Side chain swaps in a minibinder against an Aspergillus ABM domain protein

The target was an ABM domain-containing protein from Aspergillus.

Target sequence: MSSDAIYNIVKLVPKPGKYDEVVEAFAALAKHIETHEPKTQIYFAIRPEGTDELIIVEKYTDAANLKEHALTQEFKNFSRRLAPCLAQPPEMKRSKFLTGFDGRSKI

Starting binder sequence: NNNAEDEKEKKGESPEEKKQAILQIAKMFYQILKLADIPEKEGDSPREKRFKRIARTLRILIRQLEKGEITPQVANARLNAVL

Co-folded model of the target and the binder:
Amino acid sequence: MSSDAIYNIVKLVPKPGKYDEVVEAFAALAKHIETHEPKTQIYFAIRPEGTDELIIVEKYTDAANLKEHALTQEFKNFSRRLAPCLAQPPEMKRSKFLTGFDGRSKI
Amino acid sequence: NNNAEDEKEKKGESPEEKKQAILQIAKMFYQILKLADIPEKEGDSPREKRFKRIARTLRILIRQLEKGEITPQVANARLNAVL
């Protein structure tokens, strides 16, 4: 399972005046995922200090989980809400785990 | 009616803005789907075939919209249908 995990790092750059709407849209989507998409392991946004950007960190059980998530109605609604709010296309870095840890736990 | 212009005022006030919003969405979904198609060989599952078909349809949609072969309205309808 962990060897199949897919990480995705996404940068969103809202238009001036649209930052709060982007955050609100993401928060609604993240709440839905937390409740209804248990295969999605990590799904949060952070703000680089001194910027009006969002960095989203995502972890999926595998590539099929990622695609199933992307085709949900909630993600489609999020994507449509987001598109007019962004100053540039989302930047996405699809990744595999390389090294380190992403949670503190005992075996 | 209420669907005249107000319902779409935030998405696309102009045809160019509507076009760019639709392209952004389609390209994002294409990026998500196309990477998973690469390693699959013969005997793709029905789910894998669906993902590949959607990705190909999105690629065609993107090209047609960029070339002006379809309108943003038609592109939006096709995007909804494929997703």

Structures and outcomes were computed, not measured, with each change judged by how a structure prediction model rated the interface.

The first mutant changed leucine 33 to glutamate in the binder's second helix, where the leucine lay against the target's Lys67. Predicted binding was far weaker, and the swap was dropped. The model could not place this binder with confidence. A glutamate beside a lysine might look attractive, but this spot probably needed a nonpolar side chain against the lysine's hydrocarbon stem.

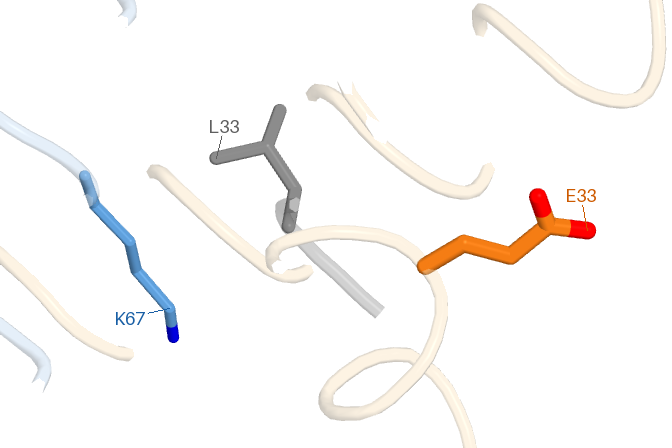
Leucine 33 to glutamate near target Lys67, with the mutant laid onto the earlier pose, the old side chain gray, the new one orange and the target blue. In every panel, a dashed line is a polar contact in that particular model; a bond that most other predictions lack is treated as absent in the text.

Alanine 36 to tryptophan altered another residue of the second helix that touched target Lys67. The modelled interface deteriorated, so the alanine stayed. No reliable pose emerged to show why, though the large indole ring may have been hard to fit where only a methyl group had been.

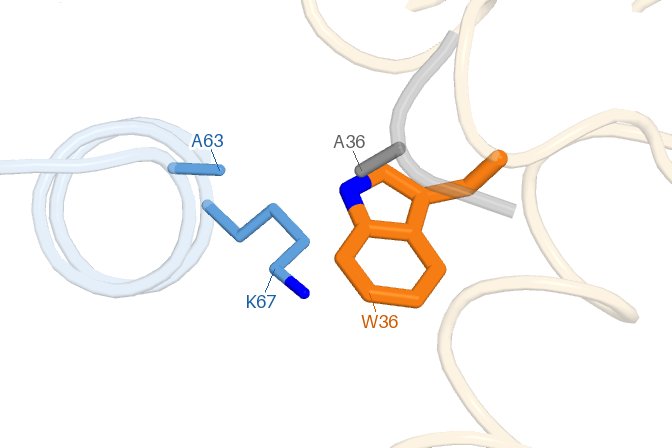
Alanine 36 to tryptophan, with target Ala63 and Lys67.

In the binder's fourth helix, asparagine 76 to serine replaced a hydrogen bond partner of target Arg80. Predicted binding hardly changed, and the starting design remained the best so far. The shorter serine made no steady contact, while binder Arg50 came near the similarly charged Lys76 of the target. The hydrogen bond seemed dispensable, perhaps because binder Asn80 also held Arg80.

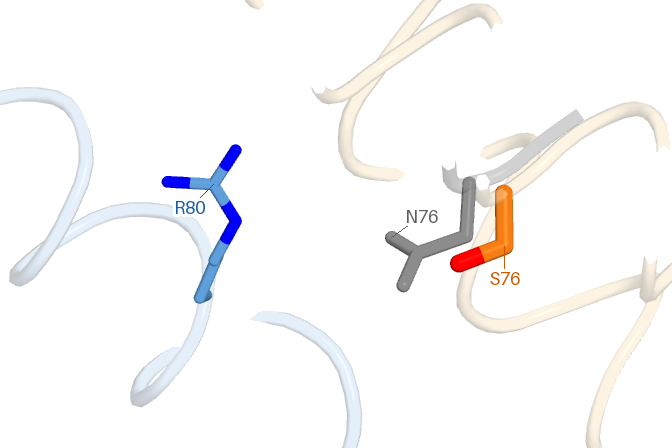
Asparagine 76 to serine, with target Arg80.

Alanine 36 to tyrosine returned to the small binder residue beside target Lys67. The predicted effect was negative, and the swap was set aside. As with tryptophan, the binder's placement became uncertain, which strengthened the suspicion that this position had little room for an aromatic ring.

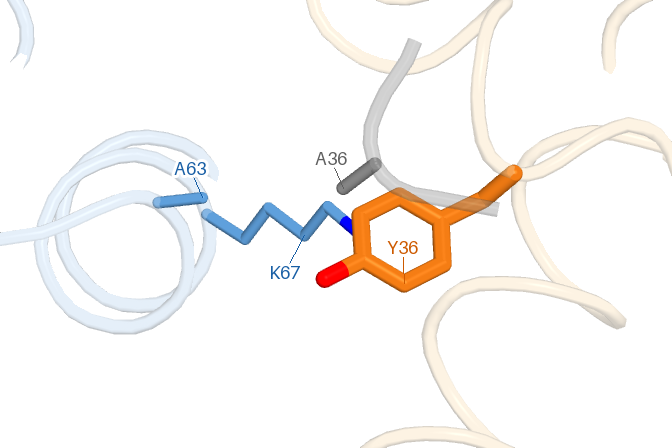
Alanine 36 to tyrosine, laid onto the earlier pose, with target Ala63 and Lys67.

Next door in the second helix, leucine 35 to aspartate replaced a side chain that rested on target Arg94. The modelled interface improved greatly, making this the best design so far. Asp35 formed salt bridges with the target's Lys67 and Arg94, and binder Phe51 gained contact with target Ala64 and Glu68. A carboxylate probably suited these positive neighbors much better than leucine, which could offer them only a nonpolar surface. Later mutants all carried Asp35.

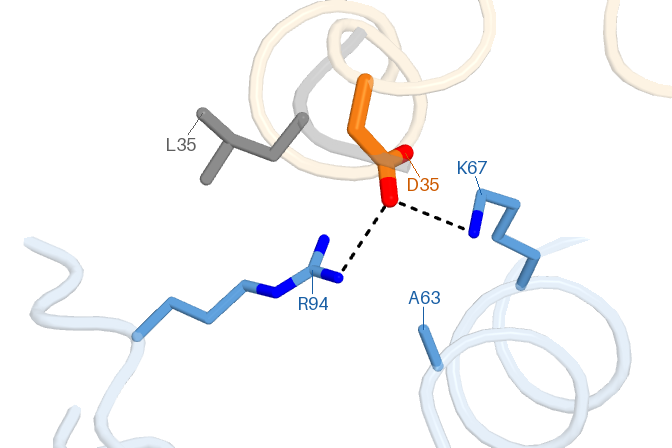
Leucine 35 to aspartate, with target Ala63, Lys67 and Arg94.

Glutamate 9 to tyrosine fell in the binder's first helix, at a residue with no lasting contact with the target. The predicted effect was neutral, and the swap was not kept. Tyrosine did not engage the target either, so the change in charge and size was presumably too remote to matter.

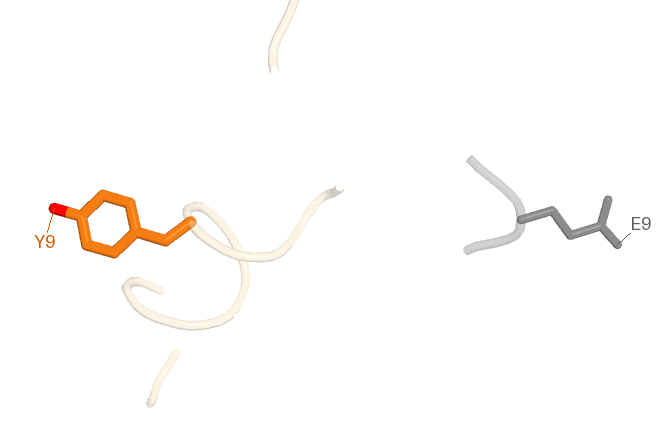
Glutamate 9 to tyrosine, with the old binder laid onto the new pose and no target residue close enough to draw.

Isoleucine 32 to histidine changed a residue of the second helix that sat among target Leu66, Lys67, Ala70, Phe75 and Met92 and made a backbone hydrogen bond to Arg94. By the model, the mutant was about as likely to bind, and isoleucine was retained. Histidine kept only Leu66, Ala70 and Phe75. Meanwhile, binder Met28 picked up target Ser79 and Pro90, and binder Gln31 traded a hydrogen bond to the target's Met92 backbone for one to Asn8. These adjustments may have offset the losses.

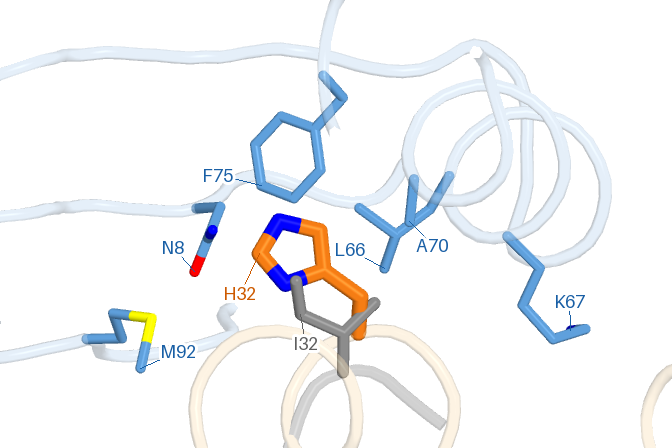
Isoleucine 32 to histidine, with target Asn8, Leu66, Lys67, Ala70, Phe75 and Met92.

Earlier along the same helix, glutamine 24 to isoleucine replaced a polar residue leaning on target Pro89. Predicted binding was stronger, and Ile24 joined Asp35 in the best design so far. The isoleucine nestled against target Ala83 and the loop residues Leu86, Gln88 and Pro89. Binder Ala21, Ile25 and Lys27 also gained contact with target Ala83, Ser79 and Pro89, respectively, although binder Phe51 lost Ala64. A branched hydrocarbon likely matched this largely nonpolar patch better than an amide did.

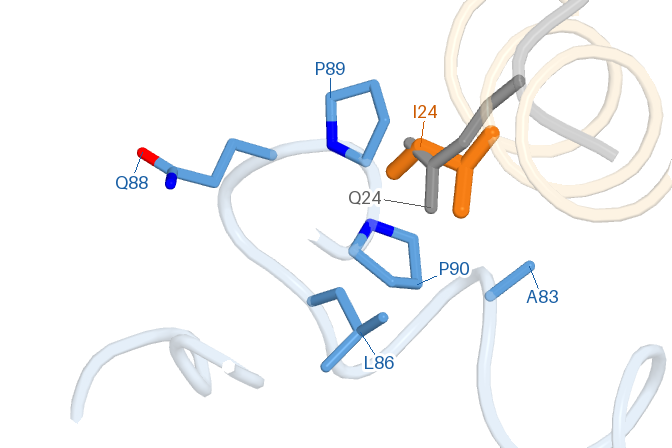
Glutamine 24 to isoleucine, with target Ala83, Leu86, Gln88, Pro89 and Pro90.

Leucine 79 to glutamine, in the fourth helix, altered a residue that only grazed target Arg80. The modelled interface was no better or worse, so leucine stayed. Glutamine found no steady partner, binder Asn76 lost its hydrogen bond to Arg80, and binder Leu83 stopped packing against target Lys76. As with the serine at 76, those contacts appeared to count for little.

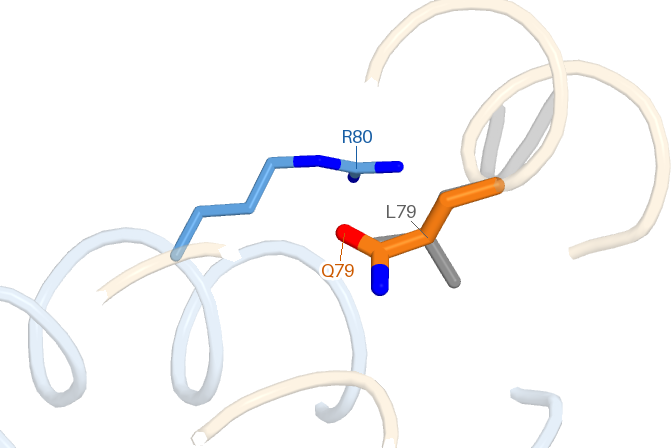
Leucine 79 to glutamine, with target Arg80.

In the third helix, phenylalanine 51 to valine replaced a ring that lay across target Lys67, Glu68 and Leu71. Predicted binding held roughly level, and the swap was not carried forward. Valine reached only Lys67, and binder Phe29 lost touch with target Ala70. The contacts did not explain why these losses cost so little.

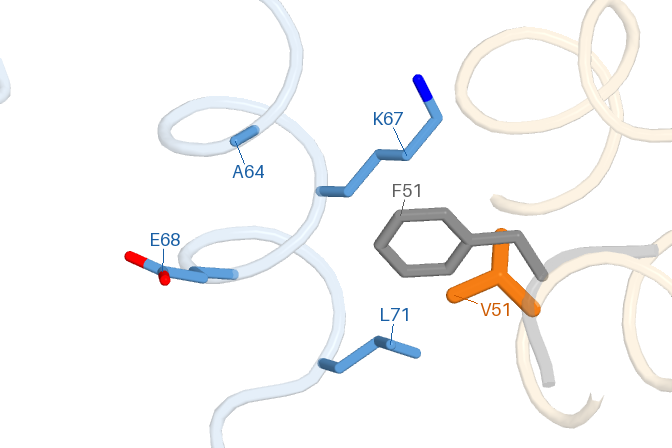
Phenylalanine 51 to valine, with target Ala64, Lys67, Glu68 and Leu71.

Leucine 33 to phenylalanine revisited the second helix, where the leucine still rested on target Lys67. This mutant was more likely to bind, by the model, and became the best design so far. The ring touched both Lys67 and Leu71 of the target, and binder Gln31 gained a backbone hydrogen bond to Arg94. Binder Phe51 exchanged target Leu71 for Ala64, while binder Arg47 and Leu83 lost their packing on target Glu68 and Lys76. Phenylalanine probably helped by reaching farther while keeping the nonpolar character that glutamate had lacked.

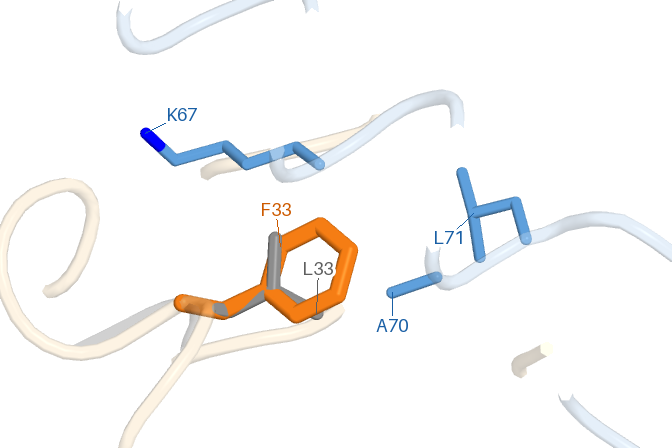
Leucine 33 to phenylalanine, with target Lys67, Ala70 and Leu71.

With Ile24, Phe33 and Asp35 in place, methionine 28 to tryptophan changed a residue of the second helix that contacted target Phe75, Ser79 and Pro90. The predicted effect was negligible, and methionine remained. Tryptophan kept those partners and added Phe78 and Leu82, but binder Ile25 lost target Ser79 and binder Gln31 lost its backbone bond to Arg94. The larger ring may have won its extra contact at its neighbors' expense.

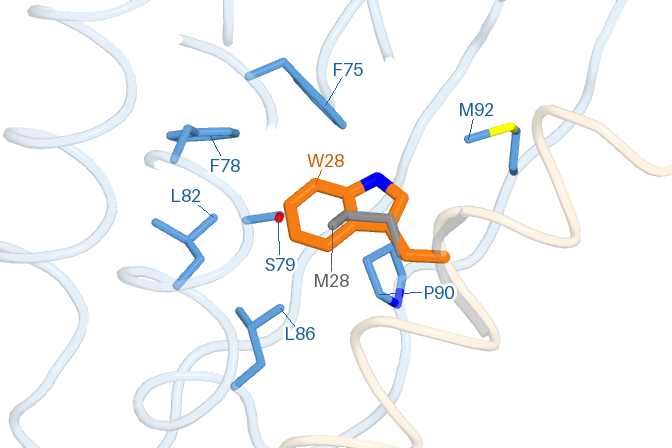
Methionine 28 to tryptophan, with target Phe75, Phe78, Ser79, Leu82, Leu86, Pro90 and Met92.

Phenylalanine 29 to tyrosine added a hydroxyl to the adjacent binder residue, whose ring sat against target Ala70, Phe75 and Ser79. Predicted binding stayed much the same, and the swap was left out. Tyrosine still touched Ala70 and Phe75 and made a hydrogen bond to the Ala70 backbone, but no longer met Ser79. A hydroxyl gives up bonds to water on entering an interface, which may have cancelled the gain.

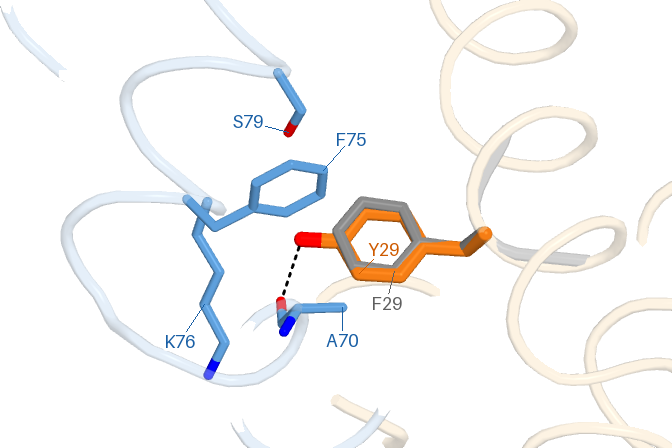
Phenylalanine 29 to tyrosine, with target Ala70, Phe75, Lys76 and Ser79.

Alanine 36 to aspartate put a charge at a binder position that by now just brushed target Lys67. The modelled interface neither improved nor deteriorated appreciably, and alanine was kept. Asp36 formed a salt bridge with Lys67, and binder Phe51 shifted from target Ala64 to Leu71. A compact side chain apparently fitted where aromatic rings had not in the starting design, but the bridge may have been redundant because binder Asp35 already paired with that lysine.

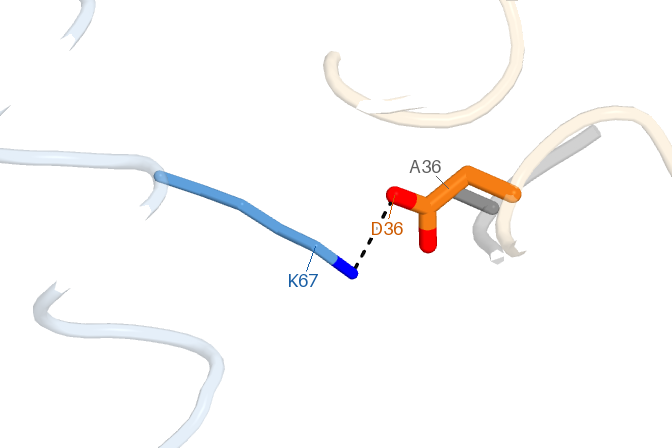
Alanine 36 to aspartate, with target Lys67.

Isoleucine 32 to leucine moved a branch in the binder side chain surrounded by target Leu66, Lys67, Ala70, Phe75 and Met92. The model found binding about equally likely, so isoleucine stayed. Leucine kept all those partners except Lys67, along with the backbone bond to target Arg94. Binder Phe33 and Asp35 gained packing on Ala70 and Arg94, respectively, while binder Gln31 lost its backbone bond. Together with the histidine result, this suggested a site tolerant of several medium-sized shapes.

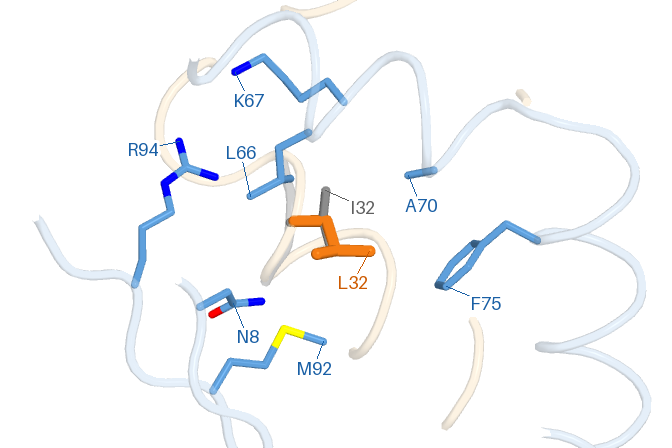
Isoleucine 32 to leucine, with target Asn8, Leu66, Lys67, Ala70, Phe75, Met92 and Arg94.

Phenylalanine 33 to valine replaced the binder ring spanning target Lys67 and Leu71. Predicted binding was weaker, and phenylalanine kept its place. Valine made no steady contact with the target, and binder Gln31 lost its backbone bond to Arg94. Binder Met28 gained target Met92, and binder Phe51 moved from Ala64 to Leu71. Being nonpolar was apparently not enough at position 33, where the side chain also seemed to need the length to reach across.

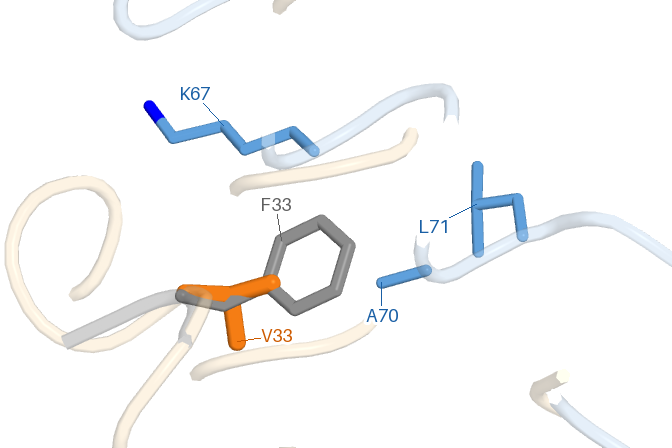
Phenylalanine 33 to valine, with target Lys67, Ala70 and Leu71.

In the fourth helix, asparagine 80 to aspartate changed a residue that was hydrogen bonded to target Arg80. There was little predicted effect, and the swap was not adopted. The hydrogen bond became a salt bridge, while binder Gln31 lost its backbone bond to target Arg94. Since asparagine already engaged Arg80, the charge may have added little beyond the cost of shedding its water.

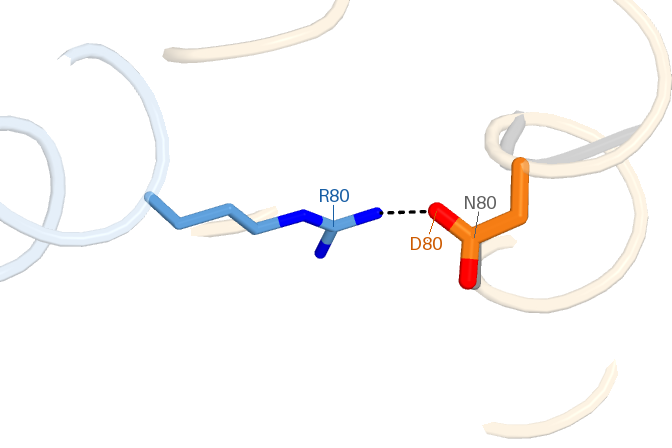
Asparagine 80 to aspartate, with target Arg80.

Alanine 21 to leucine enlarged a residue of the second helix that lightly touched target Ala83 and Pro84. Predicted binding was essentially unchanged, and alanine stayed. Leucine settled more fully against both, but binder Ile24 lost contact with target Leu86, so packing may simply have moved from one spot to another.

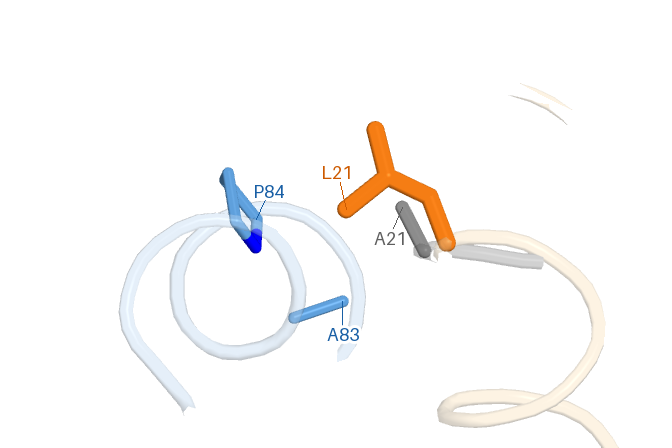
Alanine 21 to leucine, with target Ala83 and Pro84.

The best design overall combined leucine 35 to aspartate, glutamine 24 to isoleucine and leucine 33 to phenylalanine. Its predicted binding was far stronger than that of the starting design, and its interface was modelled with confidence.

Final binder sequence: NNNAEDEKEKKGESPEEKKQAILIIAKMFYQIFKDADIPEKEGDSPREKRFKRIARTLRILIRQLEKGEITPQVANARLNAVL

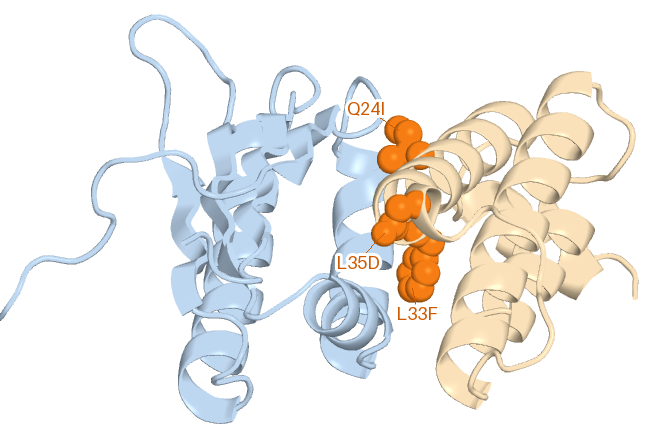
The whole final complex, with the target pale blue, the binder pale orange and the changed side chains Ile24, Phe33 and Asp35 as orange spheres.

The predictions favored a binder whose second helix carried most of the interface. The largest gain came from a negative charge at position 35, between target Lys67 and Arg94. Position 24 did better with a branched nonpolar side chain against target Ala83 and the loop from Leu86 to Pro89, and position 33 with an aromatic ring long enough to reach Lys67 and Leu71. Between them, binder Met28, Phe29 and Ile32 covered the surface around target Phe75, where the medium to large replacements tried were tolerated without benefit. Contacts from binder Phe51, Asn76 and Asn80 were similarly forgiving when changed one at a time.

The predictions argued against glutamate or a short side chain such as valine at binder position 33, and against bulky rings at 36. They also gave no reward for adding a salt bridge to target Lys67 or Arg80 once those residues had partners. By the model, this target wanted nonpolar coverage from its Leu71 to its Pro89 loop, an acid shared between its Lys67 and Arg94, and a small binder residue right after that acid.